# Shaping a nanobody interface with ribosomal protein bL17

The target is large ribosomal subunit protein bL17 from Prochlorococcus marinus.

Target sequence: MRHQLRIPLLSKPADQRKALLRGLTTQLIREGRVTTTKARAKALRNEAERMISLAKDGSLASRRRAIGYIYDKKLVHSLFEKAKERYGDREGGYTRIVRTVSRKGDNAQMAIIELV

Starting nanobody, numbered sequentially: QVQLVETGGGLVQPGGSLRLSCTASGFDFDEYSMNWVRQAPGKGLEWLSGISVRGVGTYYADSVKGRFTISRDNAKNTLYLQMNSLQPDDTAVYFCAKDSLIGFPFFGQLGDLDYWGQGTQVTVSS

Folding the sequences together gives this model.
């Protein structure tokens, strides 16, 4: 076996971005809050609101899509059990982004994204 | 067997401070959001504060925001409430309570809390 695995073959730029967003989305659903860069917070908003929309729909197909995205099946169960109660009267707007202090070292624009 | 035990209550003068503790056993403490709820004499239950499973998210009722601070130590299975600037209206029995489901904190819904401690009395009086 000469070369079984190489970082470039496992880590395409688009795949790395998707994996990061899935992890941050899972964290946001689990904790209700994430501090990250402003750019990542905006992308995370789209993904989190898509997951919440799936949970409000509540169908088996929506649940399977959510399980395929969020790494934690127990967390998906919690989301699907509570989403209609929490967001039933809303159409979108399930998250809030607030700018915060810049990151040390590189002065990156940082934000907090929260579930409403 | 789930058990939540509150300590740290007592008598305190207006403007004073107390720190409540809640020791948890019988479940995986670090998987569940935790809450503080109080009941003033002759009143209903009032949700005060909640904290996410890792402590990243903290949430407060308007009545205590800025005066109370929730925290947790998952290594010690302990939940805390630091109460500052206490007023006579803060006199109540204070309860620690566990969410029924893991993650996805949705605070302020007392019906989502499945296990409660016995409570600790806080009395604010001159």
């Amino acid at each position: 076996m000469r070369h079984q695995l190489r970082i470039p073959l496992l880590s395409k730029p688009a795949d790395q971005r998707k994996a990061l967003l899935r992890g941050l989305t899972t964290q946001l659903i689990r904790e209700g809050r994430v501090t990250t860069t402003k750019a990542r917070a905006k992308a995370l908003r789209n993904e989190a609101e898509r997951m919440i929309s799936l949970a409000k729909d509540g169908s088996l197909a929506s649940r399977r899509r959510a399980i395929g995205y969020i790494y934690d099946k127990k967390l998906v169960h919690s989301l699907f059990e509570k989403a209609k109660e929490r967001y039933g009267d809303r159409e979108g707007g399930y998250t809030r982004i607030v700018r915060t202090v810049s990151r040390k070292g590189d002065n990156a624009q940082m934000a907090i994204i929260e579930l409403v | 067997q789930v058990q939540l035990v509150e300590t740290g209550g007592g008598l305190v003068q207006p403007g004073g401070s107390l720190r409540l503790s809640c020791t948890a056993s019988g479940f995986d403490f670090d998987e569940y959001s935790m809450n503080w709820v109080r009941q003033a004499p002759g009143k209903g239950l009032e949700w005060l504060s909640g904290i996410s499973v890792r402590g990243v998210g903290t949430y407060y009722a308007d009545s205590v925001k800025g005066r109370f601070t929730i925290s947790r130590d998952n290594a010690k299975n302990t939940l805390y409430l630091q109460m500052n600037s206490l007023q006579p209206d803060d006199t109540a029995v204070y309860f620690c309570a566990k969410d029924s489901l893991i993650g996805f904190p949705f605070f302020g819904q007392l019906g989502d809390l499945d296990y409660w401690g016995q409570g600790t009395q806080v009395t604010v009086s001159s």

All structures and effects on binding described here are computed predictions, not measurements.

## CDR2 and CDR3 along the target helices

Step 1. The predicted affinity conferred by Arg54→Asn roughly equals that of the reference, the best design so far and initially the starting nanobody. In CDR2, Arg54 lies near the like charge of target Arg30. Asparagine removes that repulsion and adds a hydrogen bond to target Glu31, but binder Val56 loses its own, so the effects may cancel. Arg54 stays.

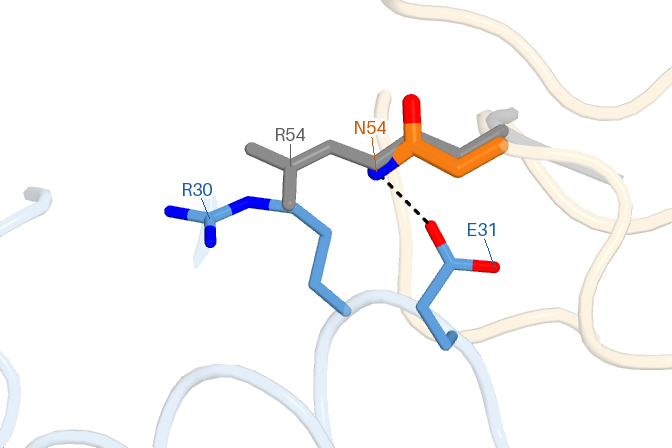
Arg54→Asn beside target Arg30 and Glu31, with the old side chain gray, the new one orange and target residues blue. Here and below, any dashes link polar atoms that lie close in one sampled model; the text follows the consensus of the predictions, so the two can differ.

Step 2. According to the model, Ser52→Val + Phe106→Glu likely diminishes binding greatly. No reliable pose emerges to explain why. Valine lacks the hydroxyl with which Ser52 bonds to target Glu31, and glutamate replaces a CDR3 ring resting on target Glu85 and Arg86. Either could be responsible.

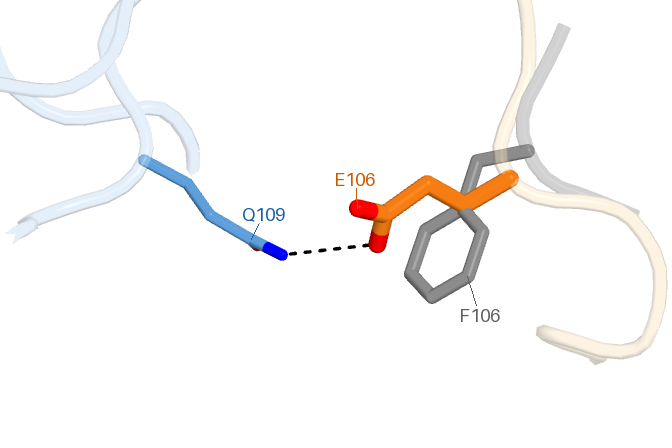
Phe106→Glu with target Gln109, the old binder superimposed on the new pose.

Step 3. The variant Val53→Tyr + Asp112→Trp is predicted to bind on par with the reference. Tyr53 extends valine's contact with target Arg30 to Glu31. In CDR3, Trp112 replaces repulsion from target Glu85 with a hydrogen bond and lies against Glu81 and Lys82. These extra polar-surface contacts bring no net gain, and neither mutation is kept.

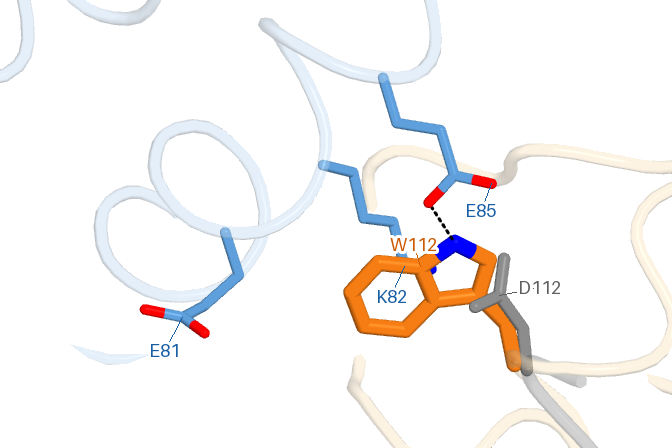
Asp112→Trp with target Glu81, Lys82 and Glu85.

Step 4. If Phe104→Leu is engineered into this binder, the target is expected to find it a looser partner. The CDR3 phenylalanine nestles among target Ile29, Ser78, Leu79, Lys82, Ala83, Arg86, Tyr87 and Leu115. Leucine keeps the backbone hydrogen bonds to target Ile29 and Arg30 but loses packing against Ala83, Arg86, Tyr87 and Leu115. It probably underfills the pocket.

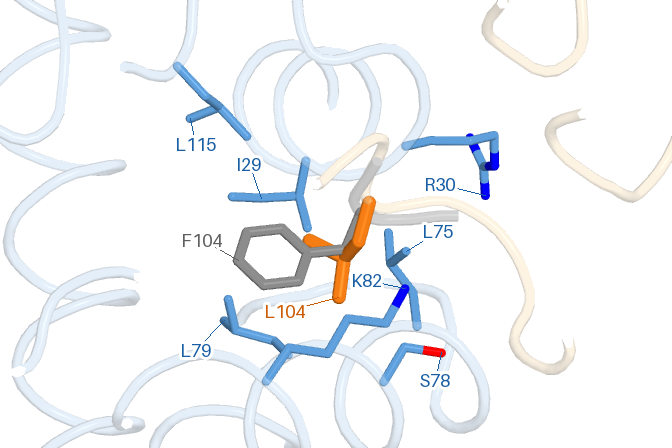
Phe104→Leu among target Ile29, Arg30, Leu75, Ser78, Leu79, Lys82 and Leu115.

Step 5. As a variant of the reference, Leu101→Gln + Phe104→Asp is predicted to be a far weaker binder. The model cannot place it with confidence. Leu101 normally rests on target Ser78, Glu81 and Lys82, so making both it and Phe104 polar plausibly strips CDR3 of its hydrophobic footing.

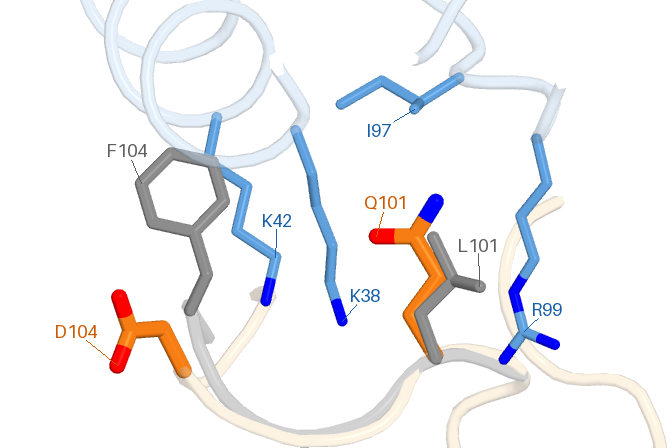
Leu101→Gln + Phe104→Asp with target Lys38, Lys42, Ile97 and Arg99, the old binder overlaid on the new pose.

Step 6. With Val56→His + Gly103→Phe, predicted affinity for the target worsens. His56 holds on to target Glu31 but loses valine's contact with Arg33. Where glycine only grazed the surface, Phe103 presses on target Arg30, Asp72 and Lys74, while binder Val53 and Leu101 lose packing. The added bulk may unseat neighboring residues.

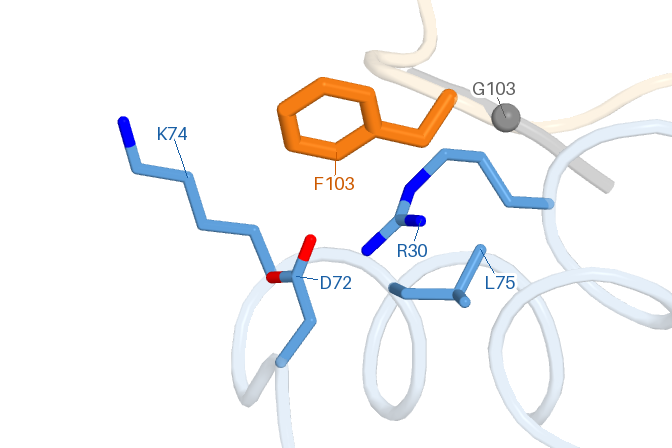
Gly103→Phe with target Arg30, Asp72, Lys74 and Leu75.

Step 7. The computed affinity conferred by Thr58→Trp + Phe104→Asp trails that of the reference by a wide margin. CDR2 position 58 trades a backbone hydrogen bond to target Arg33 for packing. Asp104 makes backbone hydrogen bonds but none of the ring's packing, and binder Pro105 loses its contacts too. A charge in the largely nonpolar pocket is probably costly, although Trp58 may contribute.

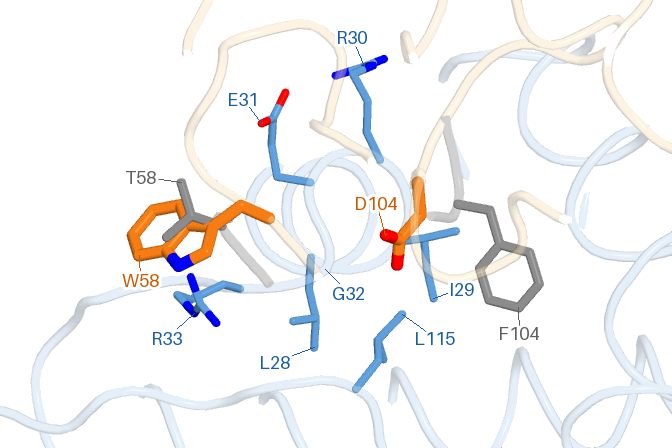
Thr58→Trp + Phe104→Asp with target Leu28 through Arg33 and Leu115.

## The flanks of CDR3

Step 8. According to the model, Ile102→Val + Gln109→Arg likely enhances binding slightly, and the pair becomes the reference. Val102 keeps isoleucine's packing on target Lys74 and backbone bond to Ser78, giving up Leu75. Arg109 forms a salt bridge with target Glu85, which glutamine scarcely reached. The two contributions cannot be separated here.

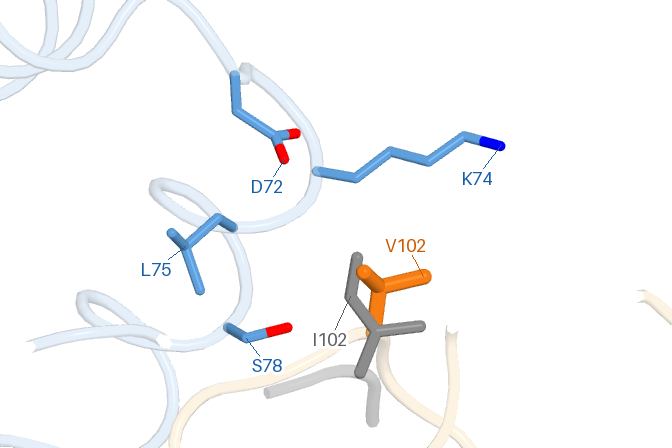
Ile102→Val with target Asp72, Lys74, Leu75 and Ser78.

Step 9. The variant Arg109→Asp is predicted to bind about as tightly as the reference. The salt bridge to target Glu85 gives way to a like-charge pairing, while binder Arg54 gains a bridge to target Glu31. Either that compensates, or the bridge at 109 matters little. Arg109 stays.

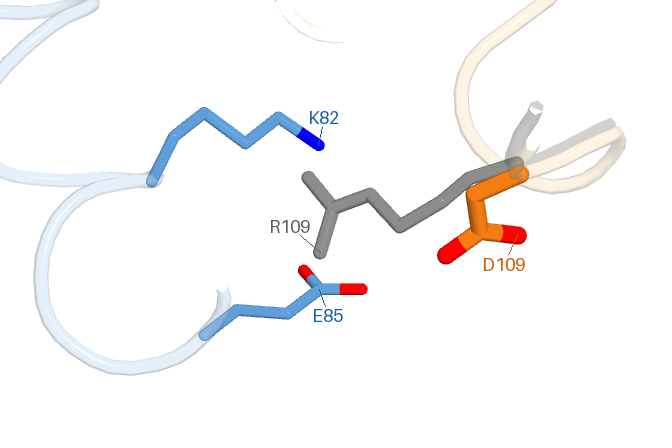
Arg109→Asp with target Lys82 and Glu85.

Step 10. If Asp112→Glu is introduced, the target is expected to find the binder an essentially unchanged partner. Aspartate only brushes target Lys82, whereas the longer glutamate approaches the like charge of Glu85. Added contacts at binder Phe104 may offset this. Asp112 is retained.

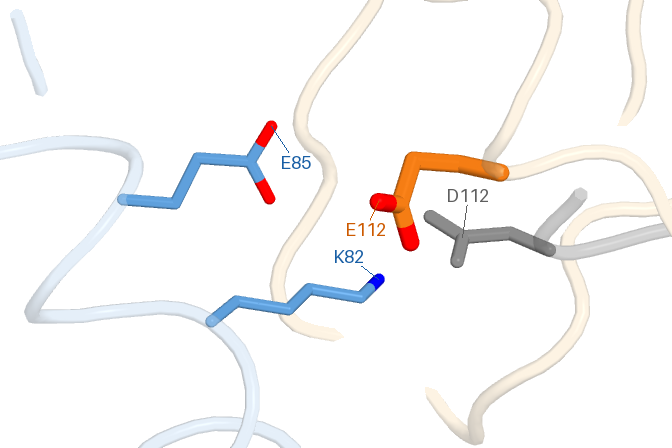
Asp112→Glu with target Lys82 and Glu85.

## Around target Arg30 and Arg86

Step 11. As a variant of the reference, Val53→Gly is a stronger binder in the model, and it is carried forward. Valine leaned on target Arg30, while glycine hardly meets the target. Binder Phe104, however, gains a backbone bond to target Ile29 and packing against Ala83 and Tyr87. Since tyrosine was tolerated in step 3, simple crowding is an unlikely explanation; glycine's flexibility may instead help the loops settle.

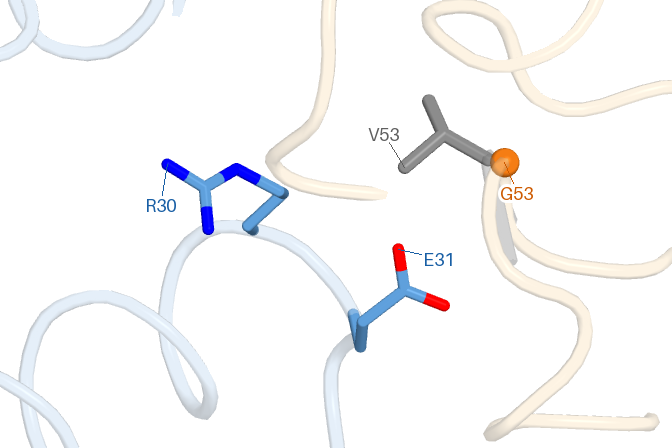
Val53→Gly with target Arg30 and Glu31.

Step 12. With Phe106→Ser, predicted affinity is maintained, and the reference stands. The ring's packing on target Arg86 is exchanged for a backbone hydrogen bond to the same residue. Unlike the ring at 104, this one appears dispensable.

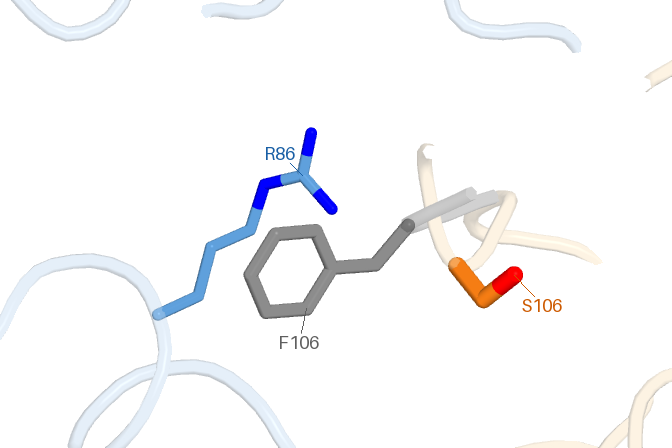
Phe106→Ser beside target Arg86.

Step 13. The modelled affinity conferred by Arg54→Ser + Val56→Gly trails that of the reference. Ser54 escapes repulsion from target Arg30 and swaps packing on Glu31 for another hydrogen bond. Gly56 loses valine's backbone bond to target Glu31 and its packing on Glu31 and Arg33. As in step 6, Val56 seems useful, though it is not changed alone.

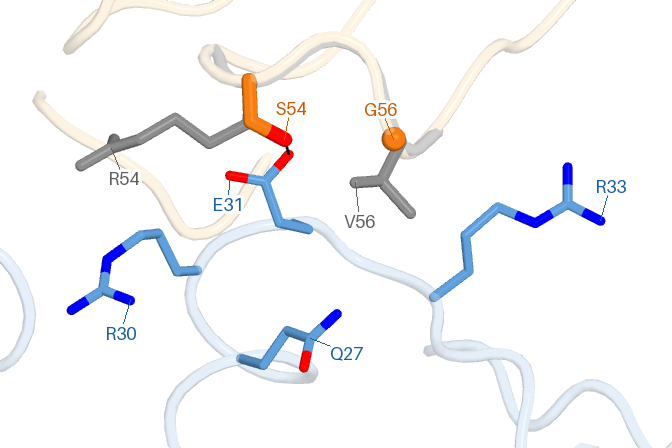
Arg54→Ser + Val56→Gly with target Gln27, Arg30, Glu31 and Arg33.

## CDR1 and the charged rim

Step 14. According to the model, Glu31→Gln + Asp112→Thr in the binder likely diminishes binding. The binder's own Glu31, in CDR1, forms a salt bridge with target Lys74 that neutral glutamine cannot sustain. Thr112 loses an already faint contact with target Lys82. The bridge is the more visible loss, but either mutation could matter.

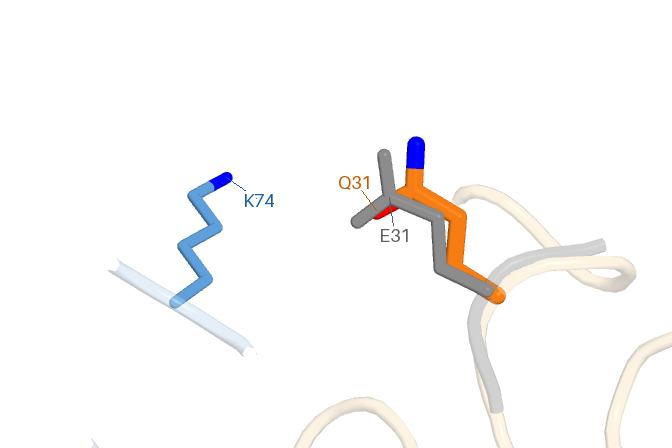
Binder Glu31→Gln beside target Lys74.

Step 15. The variant Gly103→Asp + Arg109→His is predicted to bind far more loosely than the reference. Unlike glycine, Asp103 forms a salt bridge with target Arg30, but it also approaches the target's acidic Glu31 and Asp72. His109 reduces the bridge with target Glu85 to a hydrogen bond, and binder Phe104 loses contacts. The tolerance of position 109 in step 9 points tentatively to Asp103.

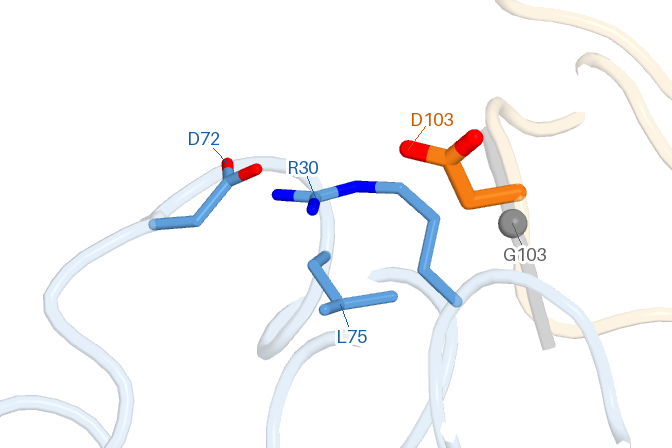
Gly103→Asp with target Arg30, Asp72 and Leu75.

Step 16. If Asp28→Tyr + Phe106→Glu is built in, the target is expected to find the binder a much looser partner. Asp28, in CDR1, had no stable target contact and Phe106 rested on target Arg86, but the new pose is too uncertain to interpret. Glu106 also appears in step 2, which suggests without proving that an acid near target Glu85 is disfavored.

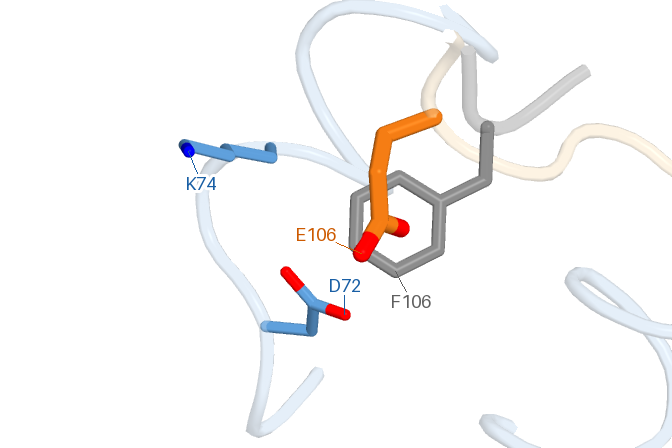
Phe106→Glu with target Asp72 and Lys74, the old binder superimposed on the new pose.

Step 17. As a variant of the reference, Arg54→Gln + Phe106→Ser is predicted to be a slightly stronger binder, and both mutations are kept. Gln54 preserves the contacts with target Glu31 without repelling Arg30. Ser106 largely withdraws from target Arg86, while binder Phe107 reaches target Leu115. Ser106 alone was neutral, implicating Gln54 or the combination. Charge removal may not be the whole reason, since Asn54 brought no gain.

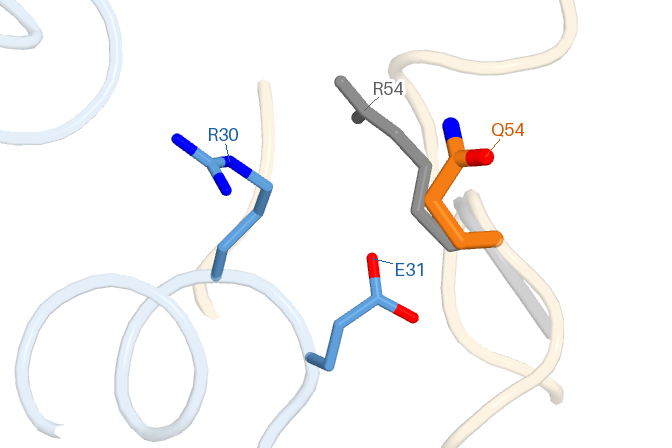
Arg54→Gln with target Arg30 and Glu31.

## Along the helix from target Lys74 to Arg86

Step 18. With binder mutations Glu31→Tyr + Val102→Ile, predicted affinity worsens slightly. Ile102 makes the same contacts with target Lys74 and Ser78 as valine, whereas Tyr31 gives up the salt bridge to Lys74 and finds no lasting replacement. This echoes step 14, again with a second mutation present.

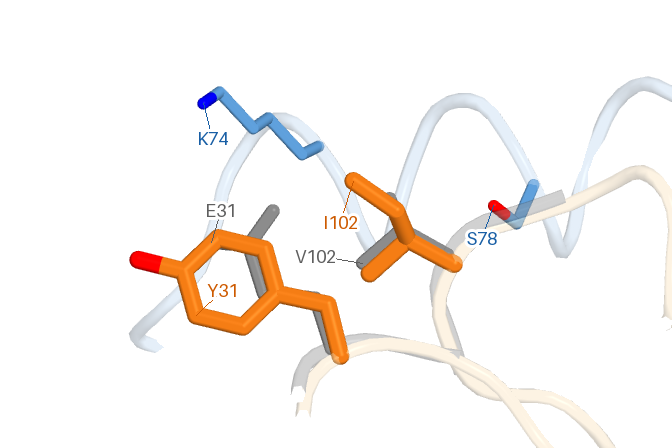
Binder Glu31→Tyr + Val102→Ile with target Lys74 and Ser78.

Step 19. The predicted affinity conferred by Leu101→Thr + Pro105→Trp falls far below that of the reference. Thr101 still touches target Ser78 and Lys82. Proline lay on target Glu31 and Gly32, but Trp105 moves onto Ile29, Ser78, Leu79, Lys82 and Arg86, intruding on the site of binder Phe104. That residue loses its backbone bonds to target Ile29 and Arg30, suggesting a displaced anchor.

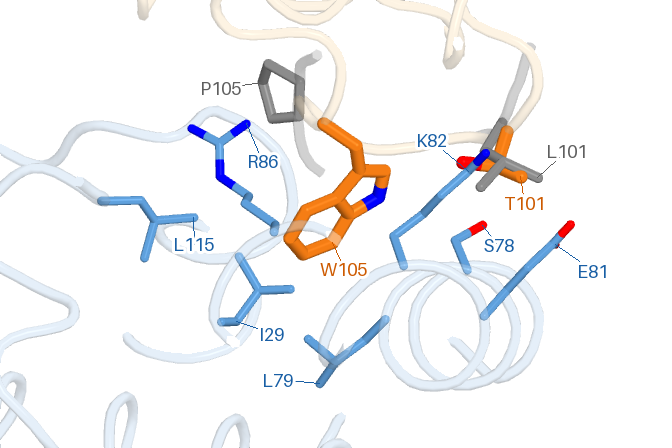
Leu101→Thr + Pro105→Trp with target Ile29, Ser78, Leu79, Glu81, Lys82, Arg86 and Leu115.

## The whole interface

The best design is the reference from step 17, carrying Val53→Gly + Arg54→Gln + Ile102→Val + Phe106→Ser + Gln109→Arg. It is predicted to bind far better than the starting nanobody, with a confidently modelled interface.

Final sequence: QVQLVETGGGLVQPGGSLRLSCTASGFDFDEYSMNWVRQAPGKGLEWLSGISGQGVGTYYADSVKGRFTISRDNAKNTLYLQMNSLQPDDTAVYFCAKDSLVGFPSFGRLGDLDYWGQGTQVTVSS

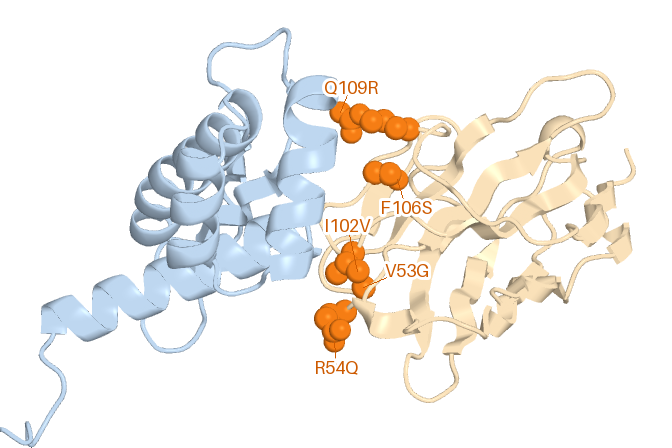
The final complex, with the target pale blue, the binder pale orange and side chains that differ from the start as orange spheres.

The predictions favor an aromatic anchor at binder position 104, filling the pocket lined by target Leu79, Ala83, Tyr87 and Leu115 while its backbone pairs with target Ile29 and Arg30. Paired mutations suggest keeping compact Gly103 and Pro105 beside it, with aliphatic residues at 101 and 102 along the target helix.

In CDR2, they favor glycine at 53, with Ser52, neutral Gln54 and Val56 gathered around target Glu31. In CDR1, an acid at binder position 31 appears useful opposite target Lys74. Binder positions 109 and 112 are more permissive, and their partners shift: in the final model Arg109 lies against target Arg86, while Asp112 forms salt bridges with target Lys82 and Arg86.

The predictions disfavor a smaller side chain at binder position 104 and, on the evidence of paired mutations, acids at 103, 104 or 106 and bulky rings at 103 or 105. New contacts at the rim seem to be worth little unless Phe104 stays seated.